Scientist: The target is the sulfurtransferase TusA: MSVEFSLSVDARKMNCPLPILKMKRAIDTLEIGQNLELIATDPGSVADVNAWCRQTKHELLSEKQEGIEYFFYVKKTH

The starting nanobody, numbered sequentially along its chain, is: QVQLQESGGGLVQAGGSLRLSCAASGSSLKVHSDGWYRQAPGKQRELLASITIDGSTDYADSVKDRFTISRDNAKNTVYLQINSLKPEDTAVYYCNSFREIAEGIYRHYWGQGTQVTVSS

Folding the sequences together gives this model.
Amino acid sequence: MSVEFSLSVDARKMNCPLPILKMKRAIDTLEIGQNLELIATDPGSVADVNAWCRQTKHELLSEKQEGIEYFFYVKKTH
Amino acid sequence: QVQLQESGGGLVQAGGSLRLSCAASGSSLKVHSDGWYRQAPGKQRELLASITIDGSTDYADSVKDRFTISRDNAKNTVYLQINSLKPEDTAVYYCNSFREIAEGIYRHYWGQGTQVTVSS
């Protein structure tokens, strides 16, 4: 089952905290209830995205790994 | 802002053909790819075909022998030729444009949809 998204944020080849910062800027362009996809290659992104969603209360809908690429699907809740 | 307008849908007998069009207006945002989707009642929306700005195409297995996507860059218009139509192709057909809004940030834009109904 796939997550529909309105935005895709390419953060490959970025190290922490750059993927989170890029996602933060991008989510500001969404309307509440819309989803984004974040693509990262730094394995530290898994912990960072989970923590960021807990802190901000944006919803982490799912996450997956394909090879060296990590995919996160986040709903803007506010 | 990008506005997409579909046309060319309608009622057609099984075995028939339609040509769907999707005209884009309102912005010069760089296109990464355009696509056609469909959604039948009670089903999830499915990707049928996509075309990159360079002209590379990709198709869902269920339609690859019957559907052809193309783009006229001068008219900002994407087409879907749908041939050998079957009743199971009945759905609302949506165009989608995937555009770069900032470096490495892409947005999906959707049209309103056009109904295709295939009678047996």

All structures and binding outcomes here come from computational prediction rather than measurement.

What does Y106A/H108T do in the binder's CDR3?

Colleague: It is predicted to impair binding greatly. Both positions keep their backbone hydrogen bonds, to target S8 and S6 respectively. Where H108 rests against target F5, threonine hydrogen-bonds to the F5 backbone and lies against S6. Binder I105 also loses touch with target A26. Removing both rings may leave the loop less supported.

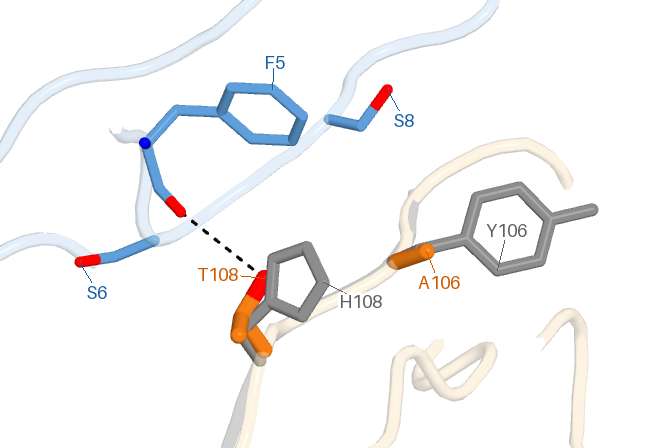
Y106A/H108T beside target F5, S6 and S8, with old side chains gray, new ones orange and target residues blue. Throughout, dashed lines are the polar contacts of just the one model drawn; the text follows the consensus of the predictions, so the two can differ.

Scientist: And G104R/H108T?

Colleague: This variant is expected to be a weaker binder. G104 offers only a backbone hydrogen bond to target D10. Arginine keeps it, adds a salt bridge to D10, bonds to the D10 and R12 backbones and reaches M14. T108 behaves as before, and Y106 settles against target S8. However, binder E103 and I105 both let go of K22 on the target's helix, which may offset the gains.

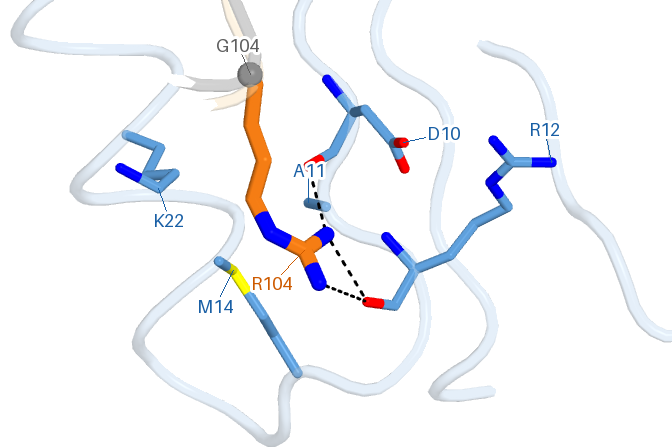
G104R with target D10, R12, M14 and K22.

Scientist: How does I101F/Y106I fare?

Colleague: Far less likely to bind, by the model. In the current lead, CDR3 residue I101 only grazes target L7, while Y106 pairs with the S8 backbone. The variant cannot be placed reliably, so no new contacts explain the result.

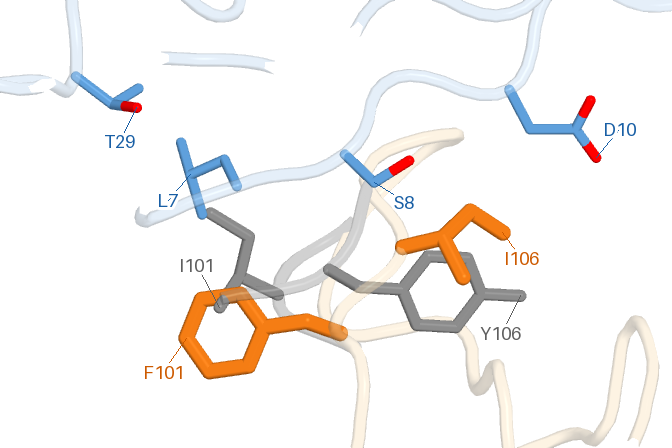
I101F/Y106I with target L7, S8, D10 and T29.

Scientist: What about I101N/G104I?

Colleague: That is predicted to be very harmful, again without a dependable arrangement on the target. Asparagine puts a polar group near target L7, and a branched isoleucine could restrict the backbone that bonds to D10, but both explanations are conjecture.

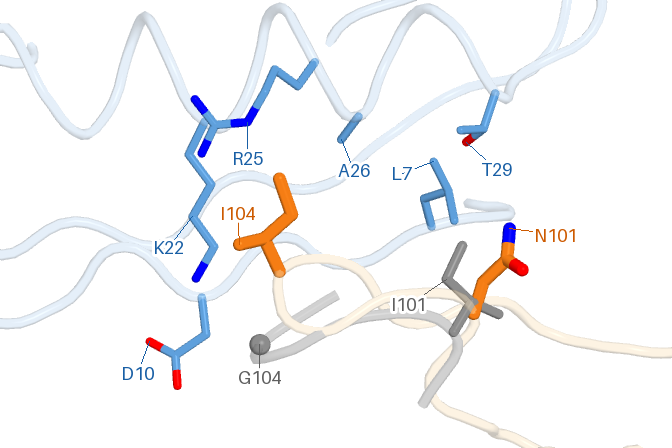
I101N/G104I laid onto the earlier design's pose, with target L7, D10, K22 and A26.

Scientist: Suppose the changes are G104R/Y106A/H108T.

Colleague: The design is predicted to bind much worse. R104 and T108 make the new contacts already described, and A106 keeps the bond to target S8. Yet the binder shifts, with E103 leaving target K22 and I105 leaving both K22 and A26. Only Y106A separates this from the milder setback of G104R/H108T, suggesting that tyrosine helps in this setting.

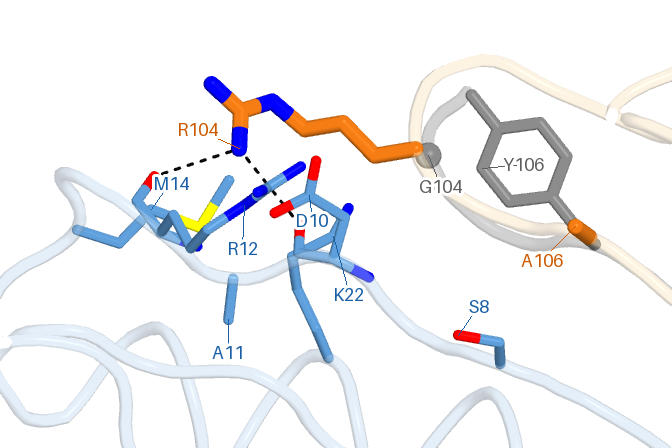
G104R and Y106A with target S8, D10, R12 and M14.

Scientist: What happens with G104N/Y106W?

Colleague: It is expected to be a weaker binder. The backbone bonds to target D10 and S8 survive. Asparagine adds contact with D10 but has no charge to complement it, and the larger tryptophan gains no partner. Binder I105 meanwhile comes away from target K22.

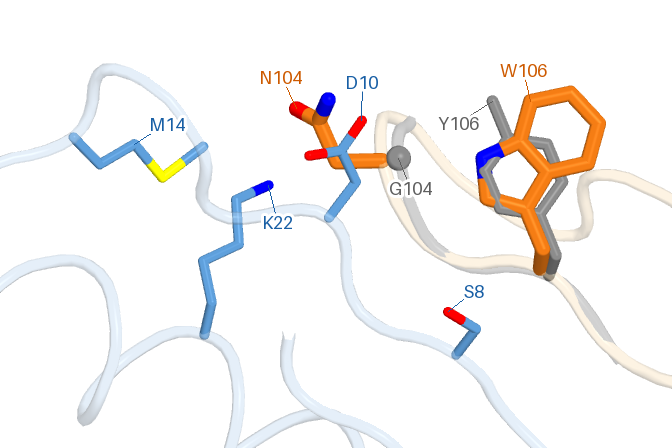
G104N/Y106W with target S8, D10, M14 and K22.

Scientist: And E103D/R107F, also in CDR3?

Colleague: The pair is predicted to be harmful. Aspartate preserves the backbone hydrogen bond to target K22. R107 lies along target L7 and hydrogen-bonds to T29; phenylalanine covers L7 and S6 but its ring cannot make those bonds. Their loss may matter, even though binder H108 gains contact with S6.

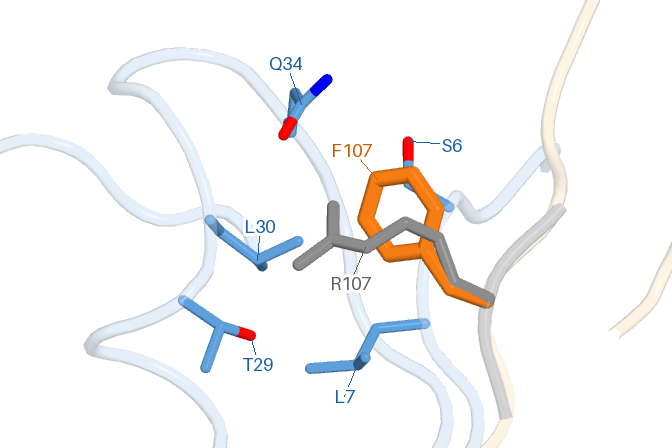
R107F with target S6, L7 and T29.

Scientist: What does L29E/D54G do, in CDR1 and CDR2?

Colleague: It is predicted to be harmless, with about the same outcome as the current lead. Neither position engages the target steadily before or after, which probably explains the indifference. The starting design stays.

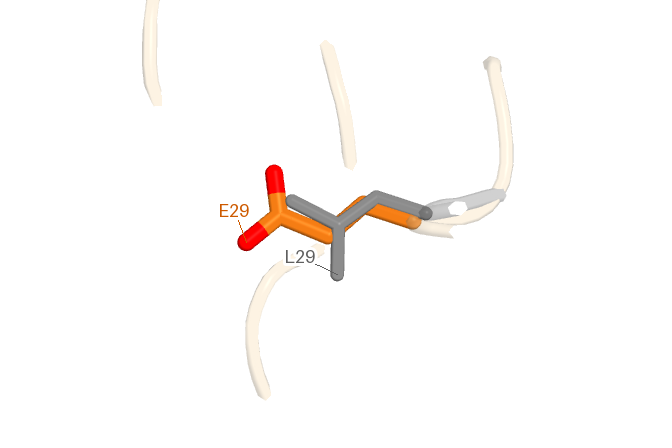
L29E, with no target residue close enough to be drawn.

Scientist: How about G104R/I105L?

Colleague: This is predicted to improve binding, and it becomes the current lead. R104 again forms its salt bridge to target D10 and its contacts with R12 and M14. Position 105 changes partners: isoleucine leans on helix residues K22 and A26, whereas leucine rests on strand residues L7 and V9. Binder E103 loses its bond to K22, and R107 its bond to the T29 backbone. Leucine's hydrophobic hold on the strand may complement the arginine, though neither change is tested alone.

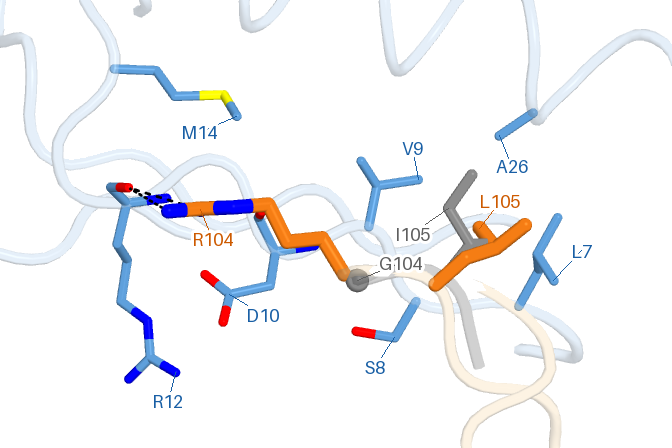
G104R/I105L with target L7, V9, D10, R12, M14 and A26.

Scientist: What does Y106A/H108T do on this new lead?

Colleague: It makes binding far less likely, by the model. The lead pairs these positions with the target's S8 and S6 backbones, and H108 touches F5. The variant has no trustworthy placement, so what becomes of those contacts is unknown.

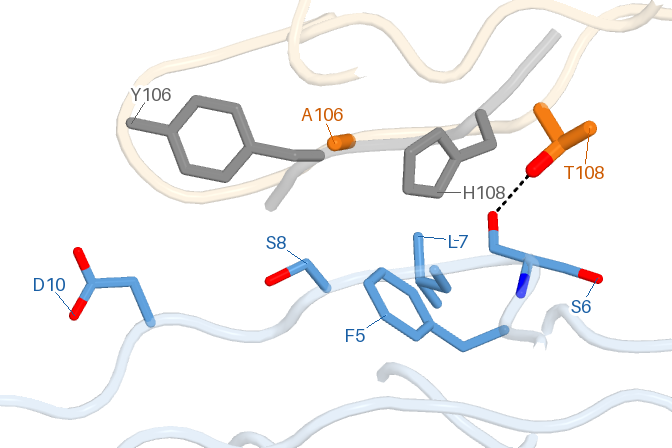
Y106A/H108T with target F5, S6, L7 and S8.

Scientist: And Y106H/R107T?

Colleague: Predicted to bind far worse, with no settled geometry to inspect. Y106 bonds to target S8, and the long side chain of R107 covers L7. A short threonine might leave that hydrophobic residue exposed, but histidine could also be responsible.

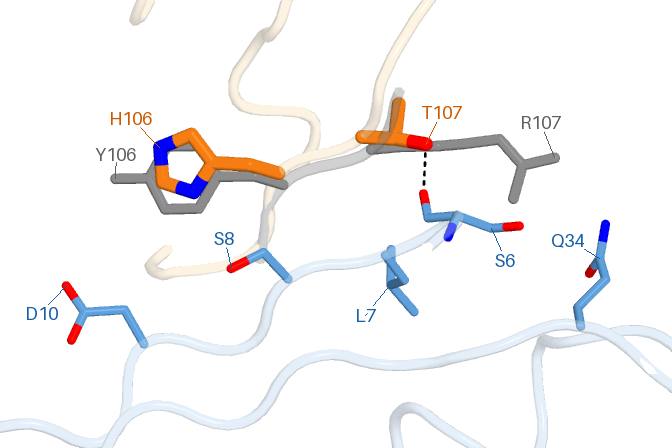
Y106H/R107T with target S6, L7 and S8.

Scientist: Where does F98Y/L105R come out?

Colleague: It is expected to be a much weaker binder. F98, at the base of CDR3, sits against target F5 and S8, and L105 against L7 and V9. Adding a hydroxyl and a charge at these largely nonpolar contacts could be costly, although the variant's position is too uncertain to confirm that.

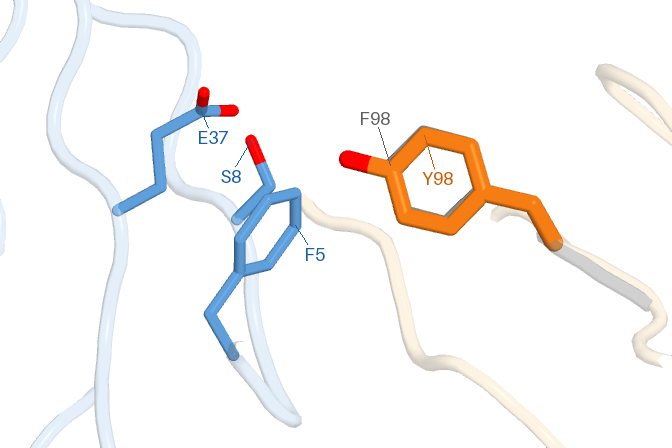
F98Y laid onto the earlier design's pose, with target F5, S8 and E37.

Scientist: What about R104F/R107H?

Colleague: The changes are predicted to be very harmful, and no convincing complex emerges. Phenylalanine cannot reproduce arginine's salt bridge to target D10 or its side-chain hydrogen bonds, and histidine has less reach along L7. Either may contribute.

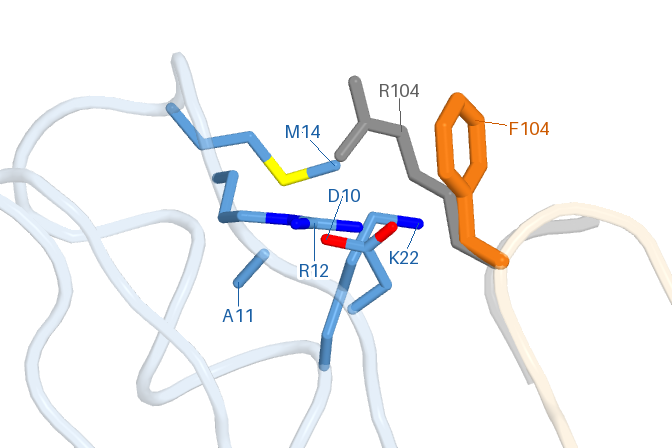
R104F with target D10, R12 and M14.

Scientist: And I53R/Y106A/H108T?

Colleague: That trial is predicted to impair binding severely. Position 53, in CDR2, has no lasting target contact with either residue. A106 keeps the backbone bond to target S8, while T108 keeps the one to S6 and trades histidine's contact with F5 for a bond to its backbone and contact with S6. These modest differences do not explain so large a drop.

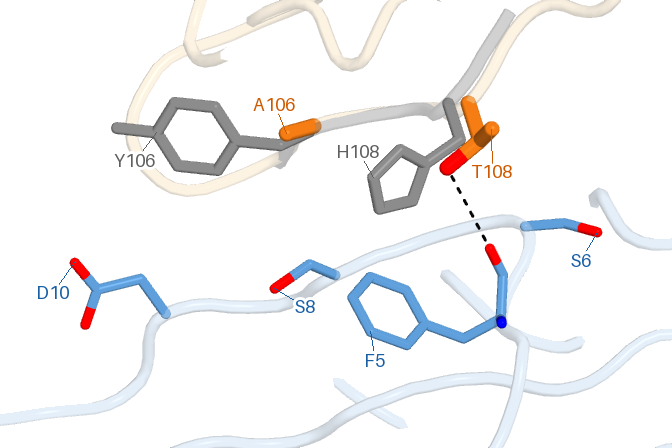
Y106A and H108T with target F5, S6, S8 and D10.

Scientist: How does F98L/H108T fare?

Colleague: It is expected to be a stronger binder and takes over as the current lead. Leucine retains phenylalanine's contact with target F5 but gives up S8, which binder Y106 now touches. T108 again bonds to the F5 and S6 backbones and nestles against S6, while L105 loses target V9. Since every earlier trial containing H108T is predicted to bind worse, the smaller residues at 98 and 108 may fit around F5 best together.

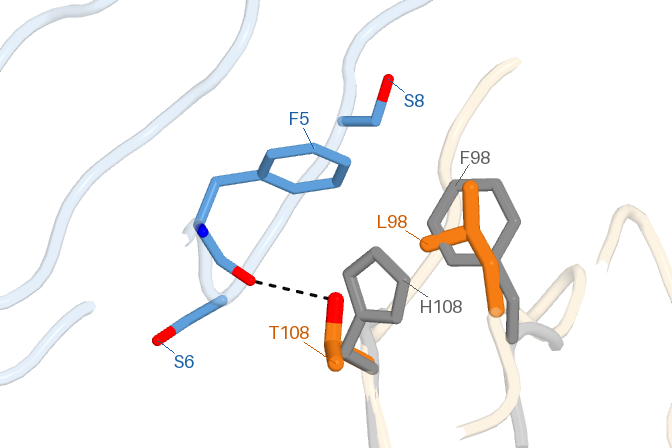
F98L/H108T with target F5, S6 and S8.

Scientist: What happens with H32K/S56R/Y106A?

Colleague: This design is predicted to bind better, so all three changes are carried forward. Alanine keeps the backbone bond to target S8 but loses tyrosine's side-chain contact there. In CDR1, H32 has no steady partner, and lysine brings a positive charge near target R12, normally unfavorable. Position 56, in CDR2, makes no steady contact either way. The contacts do not explain the gain, but alanine at 106 is evidently tolerated in this company.

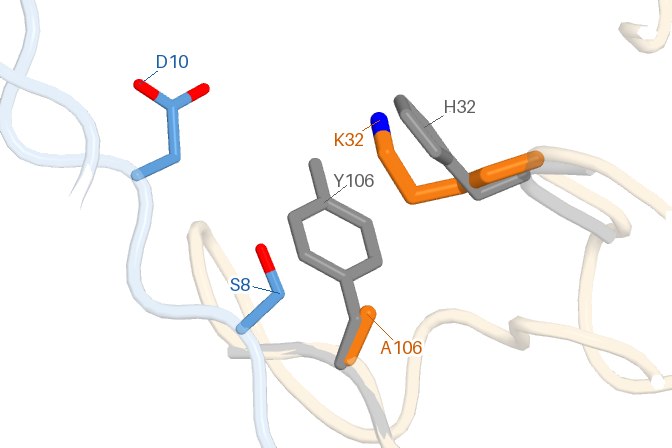
H32K and Y106A with target S8 and D10.

Scientist: And L98M/T108R?

Colleague: Far less likely to bind, by the model. In the current lead L98 touches both target F5 and S8, whereas methionine touches only F5. R108 makes the same contacts as threonine. Binder R107 gains a hydrogen bond to target T29, but framework residue L47 loses target S2. Longer, flexible side chains may fit less well here, though the contacts hardly account for the size of the loss.

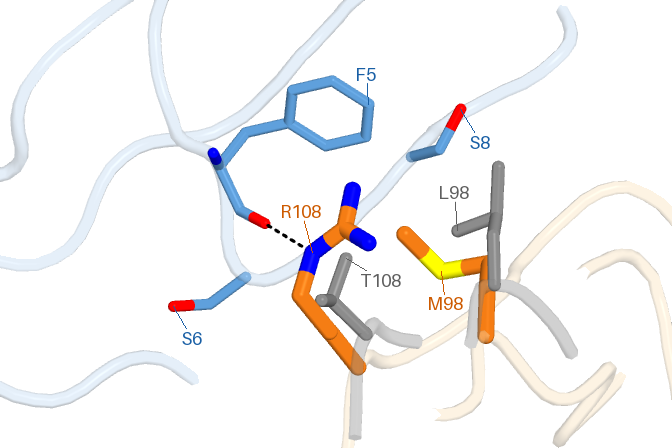
L98M/T108R with target F5, S6 and S8.

Scientist: What does R104Y/L105N/T108M do?

Colleague: It is predicted to impair binding greatly. Tyrosine only brushes target D10 and K22, forfeiting arginine's salt bridge and hydrogen bonds, even the backbone one. Polar N105 meets V9 where leucine meets L7. M108 touches F5 and S6 and keeps the S6 backbone bond, but loses the bond to F5. Binder L47 also leaves target S2. The losses around D10 are a plausible cause, though not isolated.

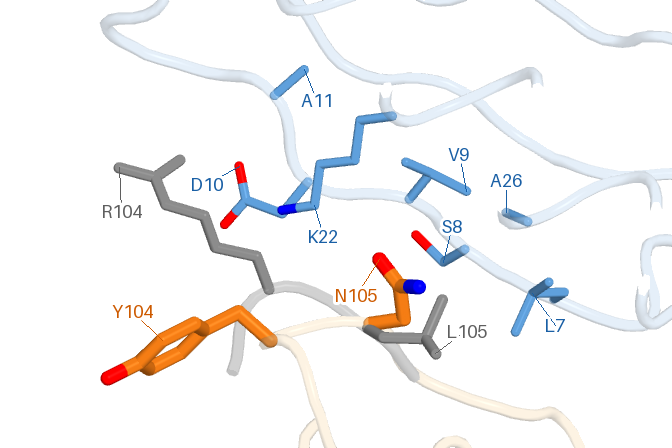
R104Y and L105N with target L7, V9, D10 and K22.

Scientist: How about R104G/L105I/T108P?

Colleague: That is predicted to bind worse, so the current lead stands. Glycine retains only the backbone bond to target D10, while isoleucine keeps L7 and adds V9. Proline touches F5 and S6 but lacks both threonine's hydroxyl and a backbone NH, and the hydrogen bonds there disappear. Lost polar contacts at both ends of this stretch probably outweigh the extra packing.

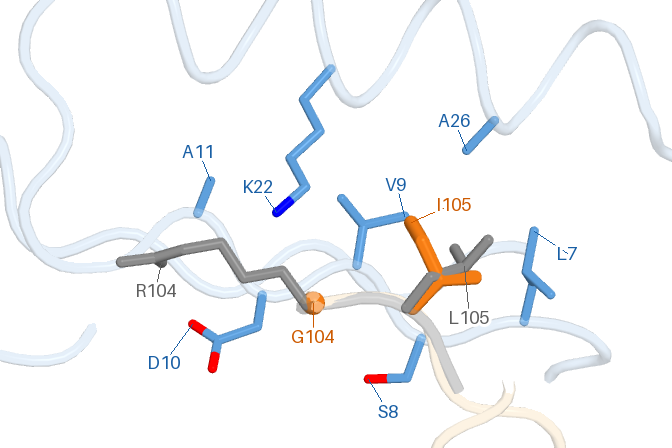
R104G and L105I with target L7, V9 and D10.

Scientist: Which design is best overall?

Colleague: The one carrying H32K/S56R/F98L/G104R/I105L/Y106A/H108T, which is expected to be a far stronger binder than the start and has a confidently predicted interface. Its sequence is: QVQLQESGGGLVQAGGSLRLSCAASGSSLKVKSDGWYRQAPGKQRELLASITIDGRTDYADSVKDRFTISRDNAKNTVYLQINSLKPEDTAVYYCNSLREIAERLARTYWGQGTQVTVSS

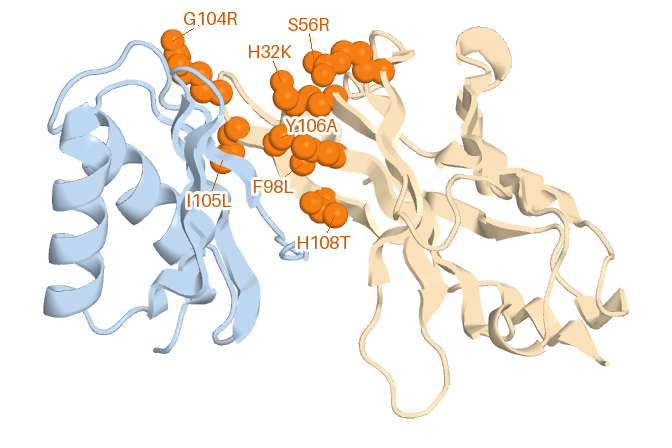
The whole final complex, with the target pale blue, the binder pale orange and side chains that differ from the start as orange spheres.

Scientist: So what does this target want from a binder?

Colleague: The predictions favor a CDR3 that runs alongside the target's S6 to D10 stretch, with backbone hydrogen bonds from binder 108 to S6, 106 to S8 and 104 to D10. They favor arginine at 104 to complement D10 and reach R12 and M14, accompanied by leucine at 105 against L7, with R107 also covering L7. Near F5 they favor leucine at 98 together with threonine at 108. The side chain at 106 depends on context, since alanine succeeds only in the design that also has L98, K32 and R56. In the binder's framework, R45 forms a salt bridge with target E4, Y37 and W110 flank that residue, and L47 meets target S2.

The predictions disfavor designs with aromatics at 104, polar or charged residues at 105, replacements for R107, or long side chains or proline at 108. All of these appear only alongside other changes, so they are best read as warnings about combinations.